The starting design is a 90-residue minibinder that rests its second and fifth helices against a loop-rich surface of its target, a eukaryotic CENP-V/GFA domain-containing protein.

The target sequence is MTRRPMLLEGSCHCGRVSIRMESRAPYPFCICHCHADTKTAGAMNCNIRAQASSLVVKGEEHVRVYQAEYDGVPSSHKRHFCQHCASYLWAADERWPEWIYPFASCIDTPLPAVRPEDQRHIMTDYKLSHVSIPDDVPPSNRFPEYPVTSLEEWHRERGWYLG

The starting binder sequence is GLDEKPLKVLAEPTLRIIMELVYEKMIKWFKKRGDKEGAERAEEYLERLEKAKGKKEIIELAKEFVDGLNDEQEKRFKKVLREEMSGDYQ

Here is the predicted structure of the unmutated complex.
Amino acid sequence: MTRRPMLLEGSCHCGRVSIRMESRAPYPFCICHCHADTKTAGAMNCNIRAQASSLVVKGEEHVRVYQAEYDGVPSSHKRHFCQHCASYLWAADERWPEWIYPFASCIDTPLPAVRPEDQRHIMTDYKLSHVSIPDDVPPSNRFPEYPVTSLEEWHRERGWYLG
Amino acid sequence: GLDEKPLKVLAEPTLRIIMELVYEKMIKWFKKRGDKEGAERAEEYLERLEKAKGKKEIIELAKEFVDGLNDEQEKRFKKVLREEMSGDYQ
């Protein structure tokens, strides 16, 4: 039988924006330490992959988009946030139009637990000096920059649901 | 040379956007260094990418571009390509 995707609901801090989407990969497993993420979302930023076609936004008139620039070229990675309270809500990227990446911290639905040993930490060369990665995160799950393993492969190796 | 295996697994629209960003970054990198020949060549390949029909042609174009690079330029290209291919984990 085909497993149903998990319904996720989220909101910005001031309540003007709410989002709803479906995910077959609801595990908040990947923590990015890059400065773009830590400055826009804070330390221990974690995104989830969800189905773009399922996204419903209320209060979208309050949503603004930020695109970082690297090497003089705007990134295709579009960070959506509430203009009033600055809450980072989700990312979209035209390179992967099927997906959106809601920020786990804005999701109100209880998310599956992820043990430190199953976390992936990326861009660790940029980690804030006062932030500690849990000791139980194995060295093989820590990447100075980008990981060599895709999101899909990571889930399959762990027997996690993708659909 | 360029390893085509990681490129072959991408959907064509994804690969096209990735390569557009790569050539754009190479153009800016060449210009900042005063390398007019490198920049003009990279601009030519960006135009040829627009006309390329399908993944096989896109990959062949990238391999041809890399074959014309010296060691420093090839290292830069591979670094930029790896960075642009890494976004699916977010």

All structures and effects on binding here are computed, not measured, and may be mistaken.

On binder helix 2, Thr14, Ile17 and Ile18 gather around target Arg95, while Glu24, Lys25 and Lys28 meet the target loop running from Tyr70 to Val73. Helix 5 supplies salt bridges from Arg76, Glu84 and Asp88 to target Asp71, Arg95 and Arg49, respectively. Each round makes a mutation in the best binder so far, called the reference, and is judged against it.

What happens on changing glutamate 84 to tyrosine in helix 5? The variant is predicted to bind much worse. Glu84 holds target Arg95 through both a salt bridge and a backbone hydrogen bond, whereas the tyrosine variant has no reliable modelled placement. A bulky, neutral ring probably cannot replace the carboxylate as a partner for arginine.

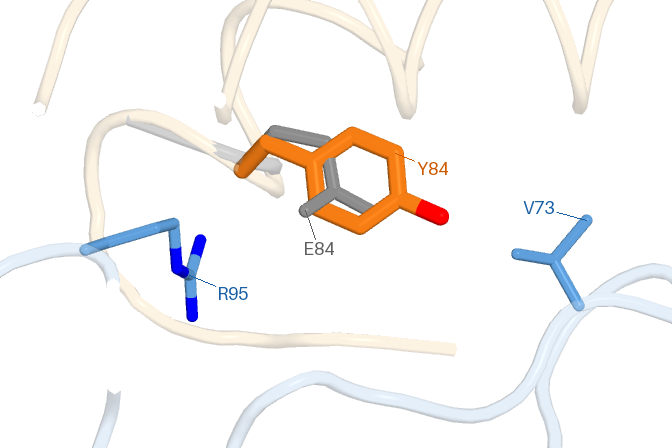
Glutamate 84 to tyrosine, laid onto the earlier pose, with the old side chain gray, the new one orange, and target Val73 and Arg95 blue. Throughout, dashed lines are the polar contacts of just the one model drawn; only those that persist from model to model count as bonds in the text.

How does leucine 21 to aspartate, in helix 2, fare? Predicted binding is far worse. Leu21 only grazes target Val73, Pro74, Ser76 and Arg95, yet with aspartate the binder finds no convincing position. Such light contacts do not explain the loss, though partly burying a charge may be costly.

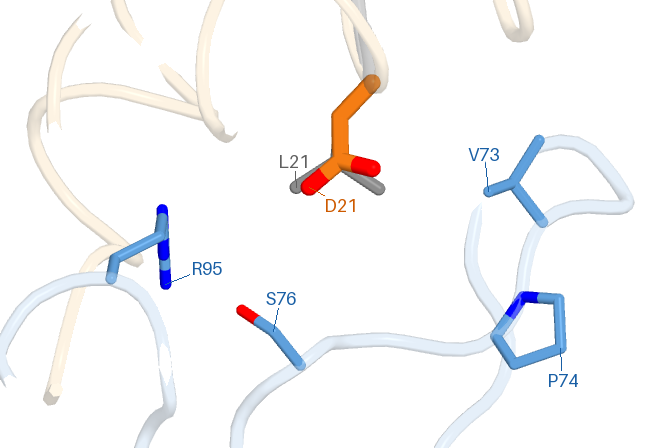
Leucine 21 to aspartate, overlaid on the earlier pose beside target Val73, Pro74, Ser76 and Arg95.

What does aspartate 88 to phenylalanine do in helix 5? This design is predicted to bind much worse. Asp88 pairs with target Arg49 and lies against target Trp96. The variant's docking is too uncertain to assign new contacts, but a rigid aromatic ring may be hard to fit here.

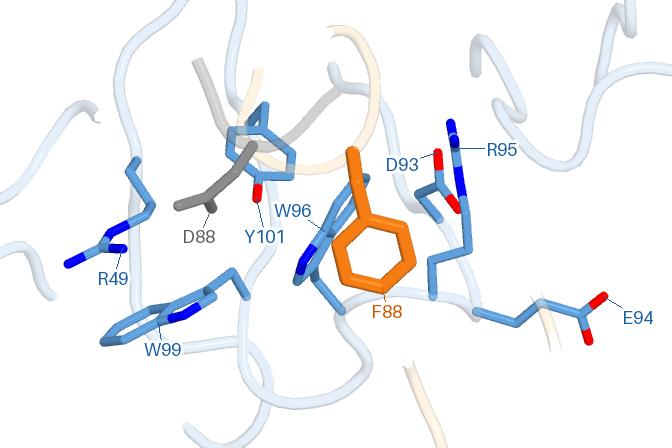
Aspartate 88 to phenylalanine, overlaid on the earlier pose near target Arg49, Arg95, Trp96 and Tyr101.

Next door, what comes of glycine 87 to isoleucine? It is predicted to bind worse. Gly87 lightly brushes target Arg95 and Trp96, and the variant yields no trustworthy complex. There may be too little room for a branched side chain where glycine has only a hydrogen.

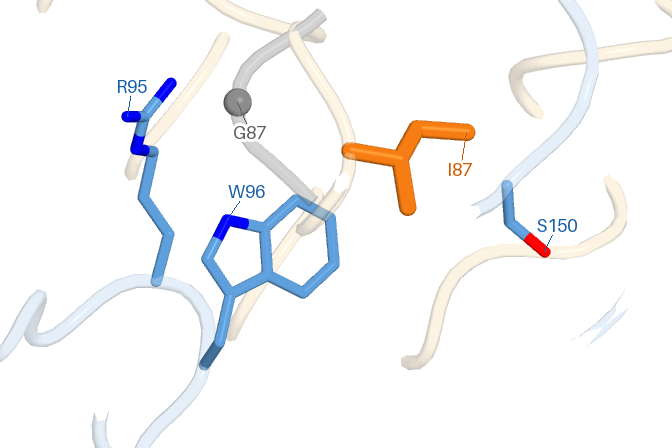
Glycine 87 to isoleucine, with target Arg95, Trp96 and Ser150.

What if the mutation is leucine 21 to glutamate? The prediction is again much worse binding. Leucine's faint contacts around target Val73 and Pro74 give way to an uncertain placement. Glutamate reaches further than aspartate to no avail, which suggests that this position prefers a nonpolar group to an acid, even with target Arg95 nearby.

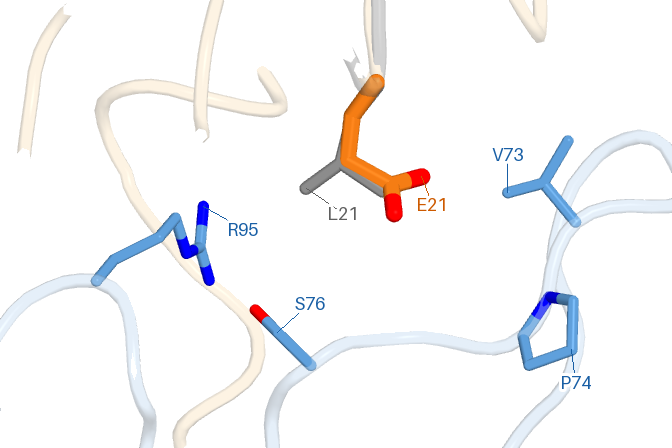
Leucine 21 to glutamate, overlaid on the earlier pose beside target Val73, Pro74, Ser76 and Arg95.

How does helix 2 take isoleucine 17 to tryptophan? The resulting design is predicted to bind far worse. Ile17 nestles against target Glu94 and Arg95, and with tryptophan no dependable arrangement emerges. The large indole plausibly crowds a loop that isoleucine already reaches.

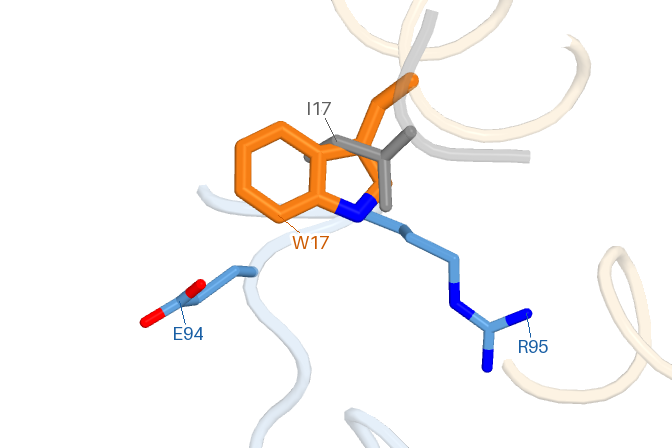
Isoleucine 17 to tryptophan, with target Glu94 and Arg95.

One turn away, what is the effect of threonine 14 to methionine? Binding is predicted to be much worse, so the starting design remains the reference. Thr14 hydrogen-bonds to the backbone of target Arg95 and sits against both that residue and target Trp96. The variant cannot be placed with confidence, perhaps because methionine is longer and has no hydroxyl to offer the backbone.

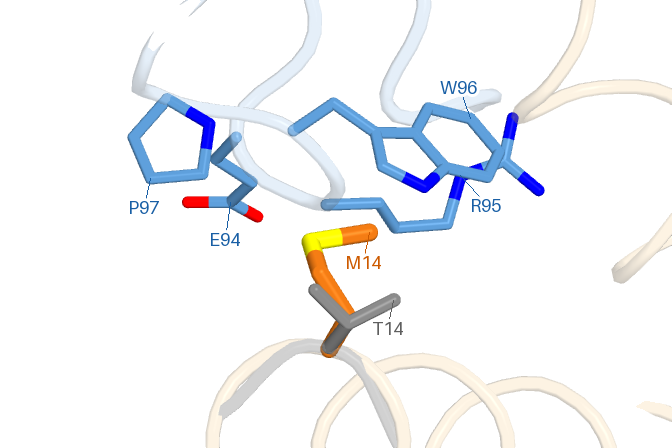
Threonine 14 to methionine, overlaid on the earlier pose along target Glu94 through Pro97.

What about aspartate 88 to methionine? This variant is predicted to bind better and becomes the reference. The salt bridge to target Arg49 and the contact with target Trp96 disappear, and Met88 settles against target Cys34. Binder Tyr89 also loses its contacts with target Ile122 and Tyr146. The salt bridge thus appears dispensable, and a flexible nonpolar chain may fit where phenylalanine's rigid ring does not.

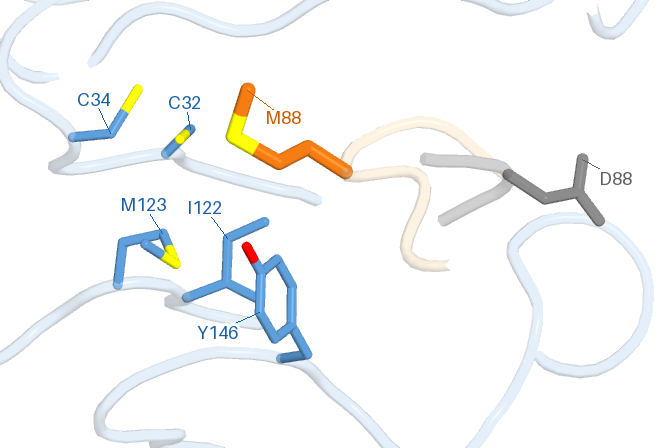
Aspartate 88 to methionine, with the old binder laid onto the new pose near target Cys34, Ile122 and Tyr146.

With Met88 in place, how does isoleucine 17 to lysine compare? It is predicted to bind much worse. Isoleucine's fit against target Glu94 and Arg95 is replaced by no well-defined complex. Lysine might in principle pair with the glutamate, but it would also bring positive charge near the arginine and give up a branched nonpolar surface.

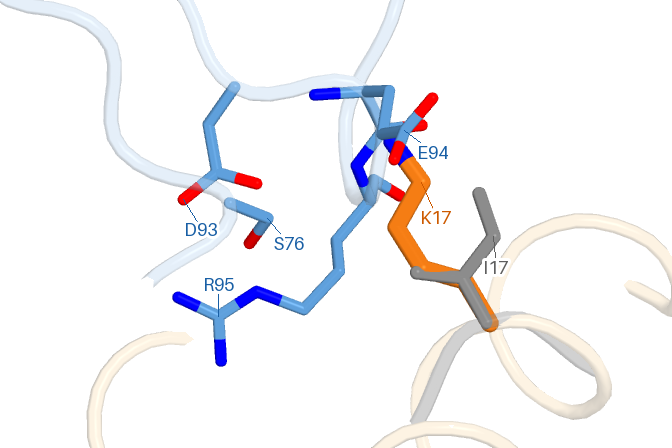
Isoleucine 17 to lysine, overlaid on the earlier pose near target Ser76, Asp93, Glu94 and Arg95.

And isoleucine 17 to alanine? Predicted binding is worse, so isoleucine stays. Ala17 still touches target Glu94 and Arg95, but a methyl group presumably covers less of them. Taken with tryptophan and lysine, this points to a need for a medium-sized nonpolar side chain.

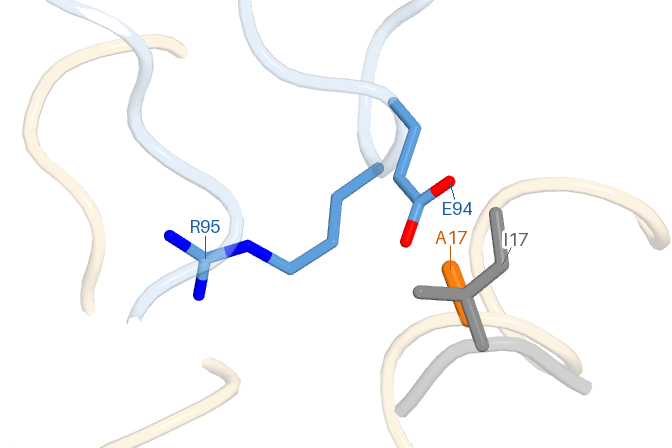
Isoleucine 17 to alanine, with target Glu94 and Arg95.

Further along helix 2, what follows from lysine 28 to asparagine? The design is predicted to bind better, and Asn28 joins Met88 in the reference. Going into this round, Lys28 only skims target Asp71, Gly72 and Val73, whereas Asn28 hydrogen-bonds to the backbone of Asp71. A short amide may suit this exposed backbone better than a long, mobile lysine.

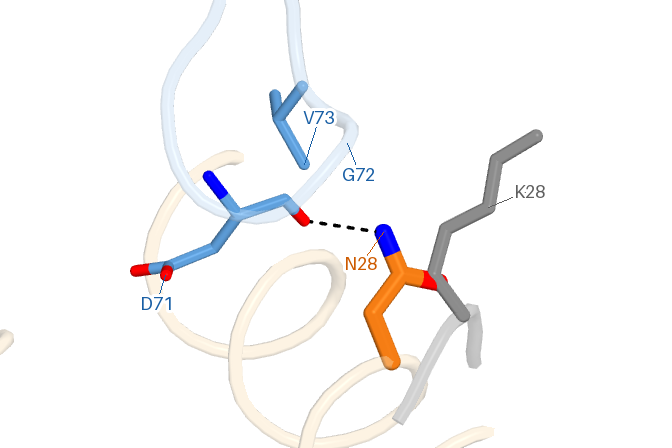
Lysine 28 to asparagine, with target Asp71, Gly72 and Val73.

What does lysine 25 to arginine do against the same target loop? Much better binding is predicted, and the mutation is carried forward. Arg25 keeps lysine's contacts with target Tyr70, Asp71 and Val73 and adds a salt bridge to Asp71. Since the charge is unchanged, the reach and shape of the guanidinium group probably matter. Elsewhere, binder Tyr89 gains a contact with target Pro147, which may contribute.

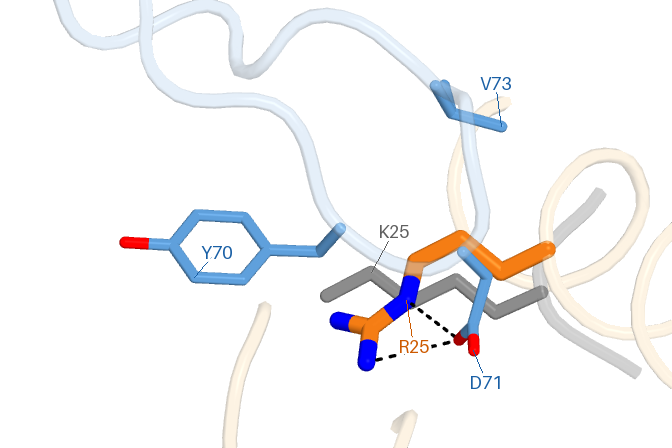
Lysine 25 to arginine, with target Tyr70, Asp71 and Val73.

How does this reference respond to threonine 14 to glutamate? The variant is predicted to bind far worse. Glu14 still lies against target Arg95, but loses the hydrogen bond to its backbone and touches target Pro97 instead of Trp96. As with methionine, a longer chain seems a poor substitute for a small hydroxyl-bearing one, even when its charge complements arginine.

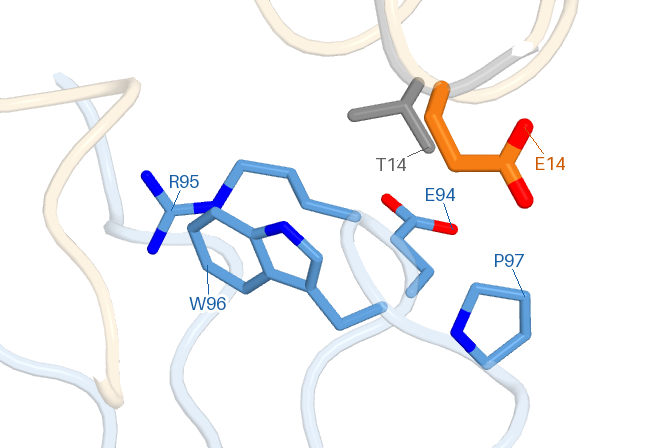
Threonine 14 to glutamate, with target Glu94, Arg95, Trp96 and Pro97.

What results from arginine 25 to tryptophan? Predicted binding becomes much worse, and Arg25 is retained. Arginine both lies along the target loop and pairs with its Asp71, while the tryptophan variant has no credible docked position. An indole offers surface but cannot form the salt bridge, and it may be too broad for a site that accepts lysine and arginine.

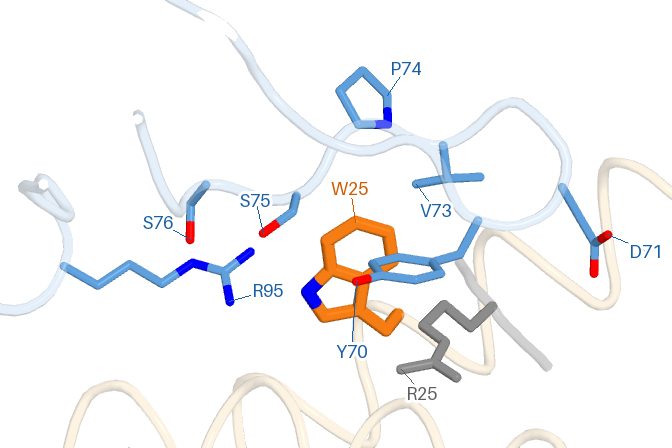
Arginine 25 to tryptophan, with target Tyr70, Asp71, Val73 and nearby residues.

At the end of helix 5, how does tyrosine 89 to serine turn out? It is predicted to bind worse. Tyr89 rests on target Pro147 and Val148, and its backbone hydrogen-bonds to that of target Leu151. Ser89 merely brushes target Arg49 and Tyr101. Binder Arg82 and Gln90 also lose their packing against target Tyr146 and Tyr101, respectively, so the ring may help seat this whole end of the binder.

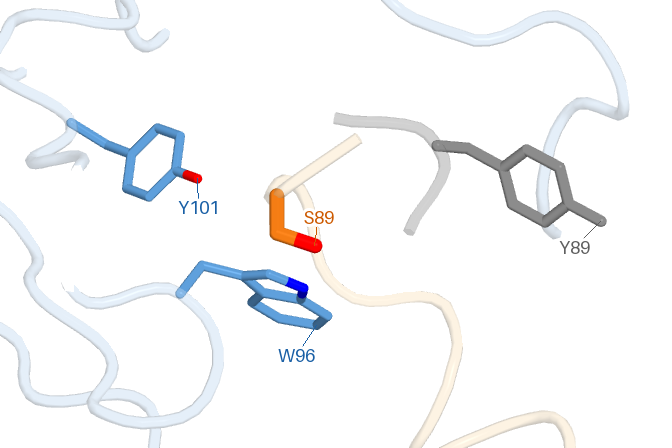
Tyrosine 89 to serine, with the old binder laid onto the new pose near target Trp96 and Tyr101.

The best design overall combines aspartate 88 to methionine, lysine 28 to asparagine and lysine 25 to arginine. It is predicted to bind much better than the start, and its interface is modelled with confidence.

Its sequence is GLDEKPLKVLAEPTLRIIMELVYERMINWFKKRGDKEGAERAEEYLERLEKAKGKKEIIELAKEFVDGLNDEQEKRFKKVLREEMSGMYQ

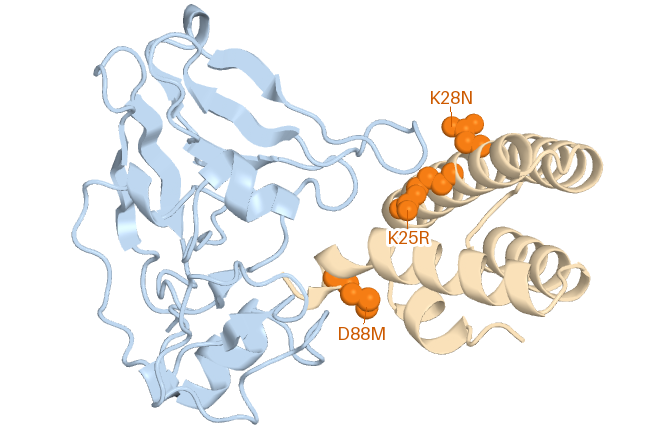
The final complex, with the target pale blue, the binder pale orange, and side chains that differ from the start as orange spheres.

The predictions favor a binder that surrounds target Arg95 with a small hydrogen-bonding threonine at position 14, a medium-sized nonpolar isoleucine at 17 and an acidic glutamate at 84. Facing target Asp71, they favor arginine at binder position 25 to pair with the side chain and asparagine at 28 to meet the backbone. Near the binder's end, they favor tyrosine at 89 against target Pro147 and Val148, and flexible methionine at 88, which in the final model lies against target Trp96 rather than Cys34.

On the binder, the predictions argue against aromatic rings at 17, 25, 84 and 88, long side chains at 14, lysine at 17, and shrinking either 17 or 89. They also favor keeping Leu21 over an acid and Gly87 over a branched residue, since even positions that hardly contact the target can be sensitive to added charge or bulk.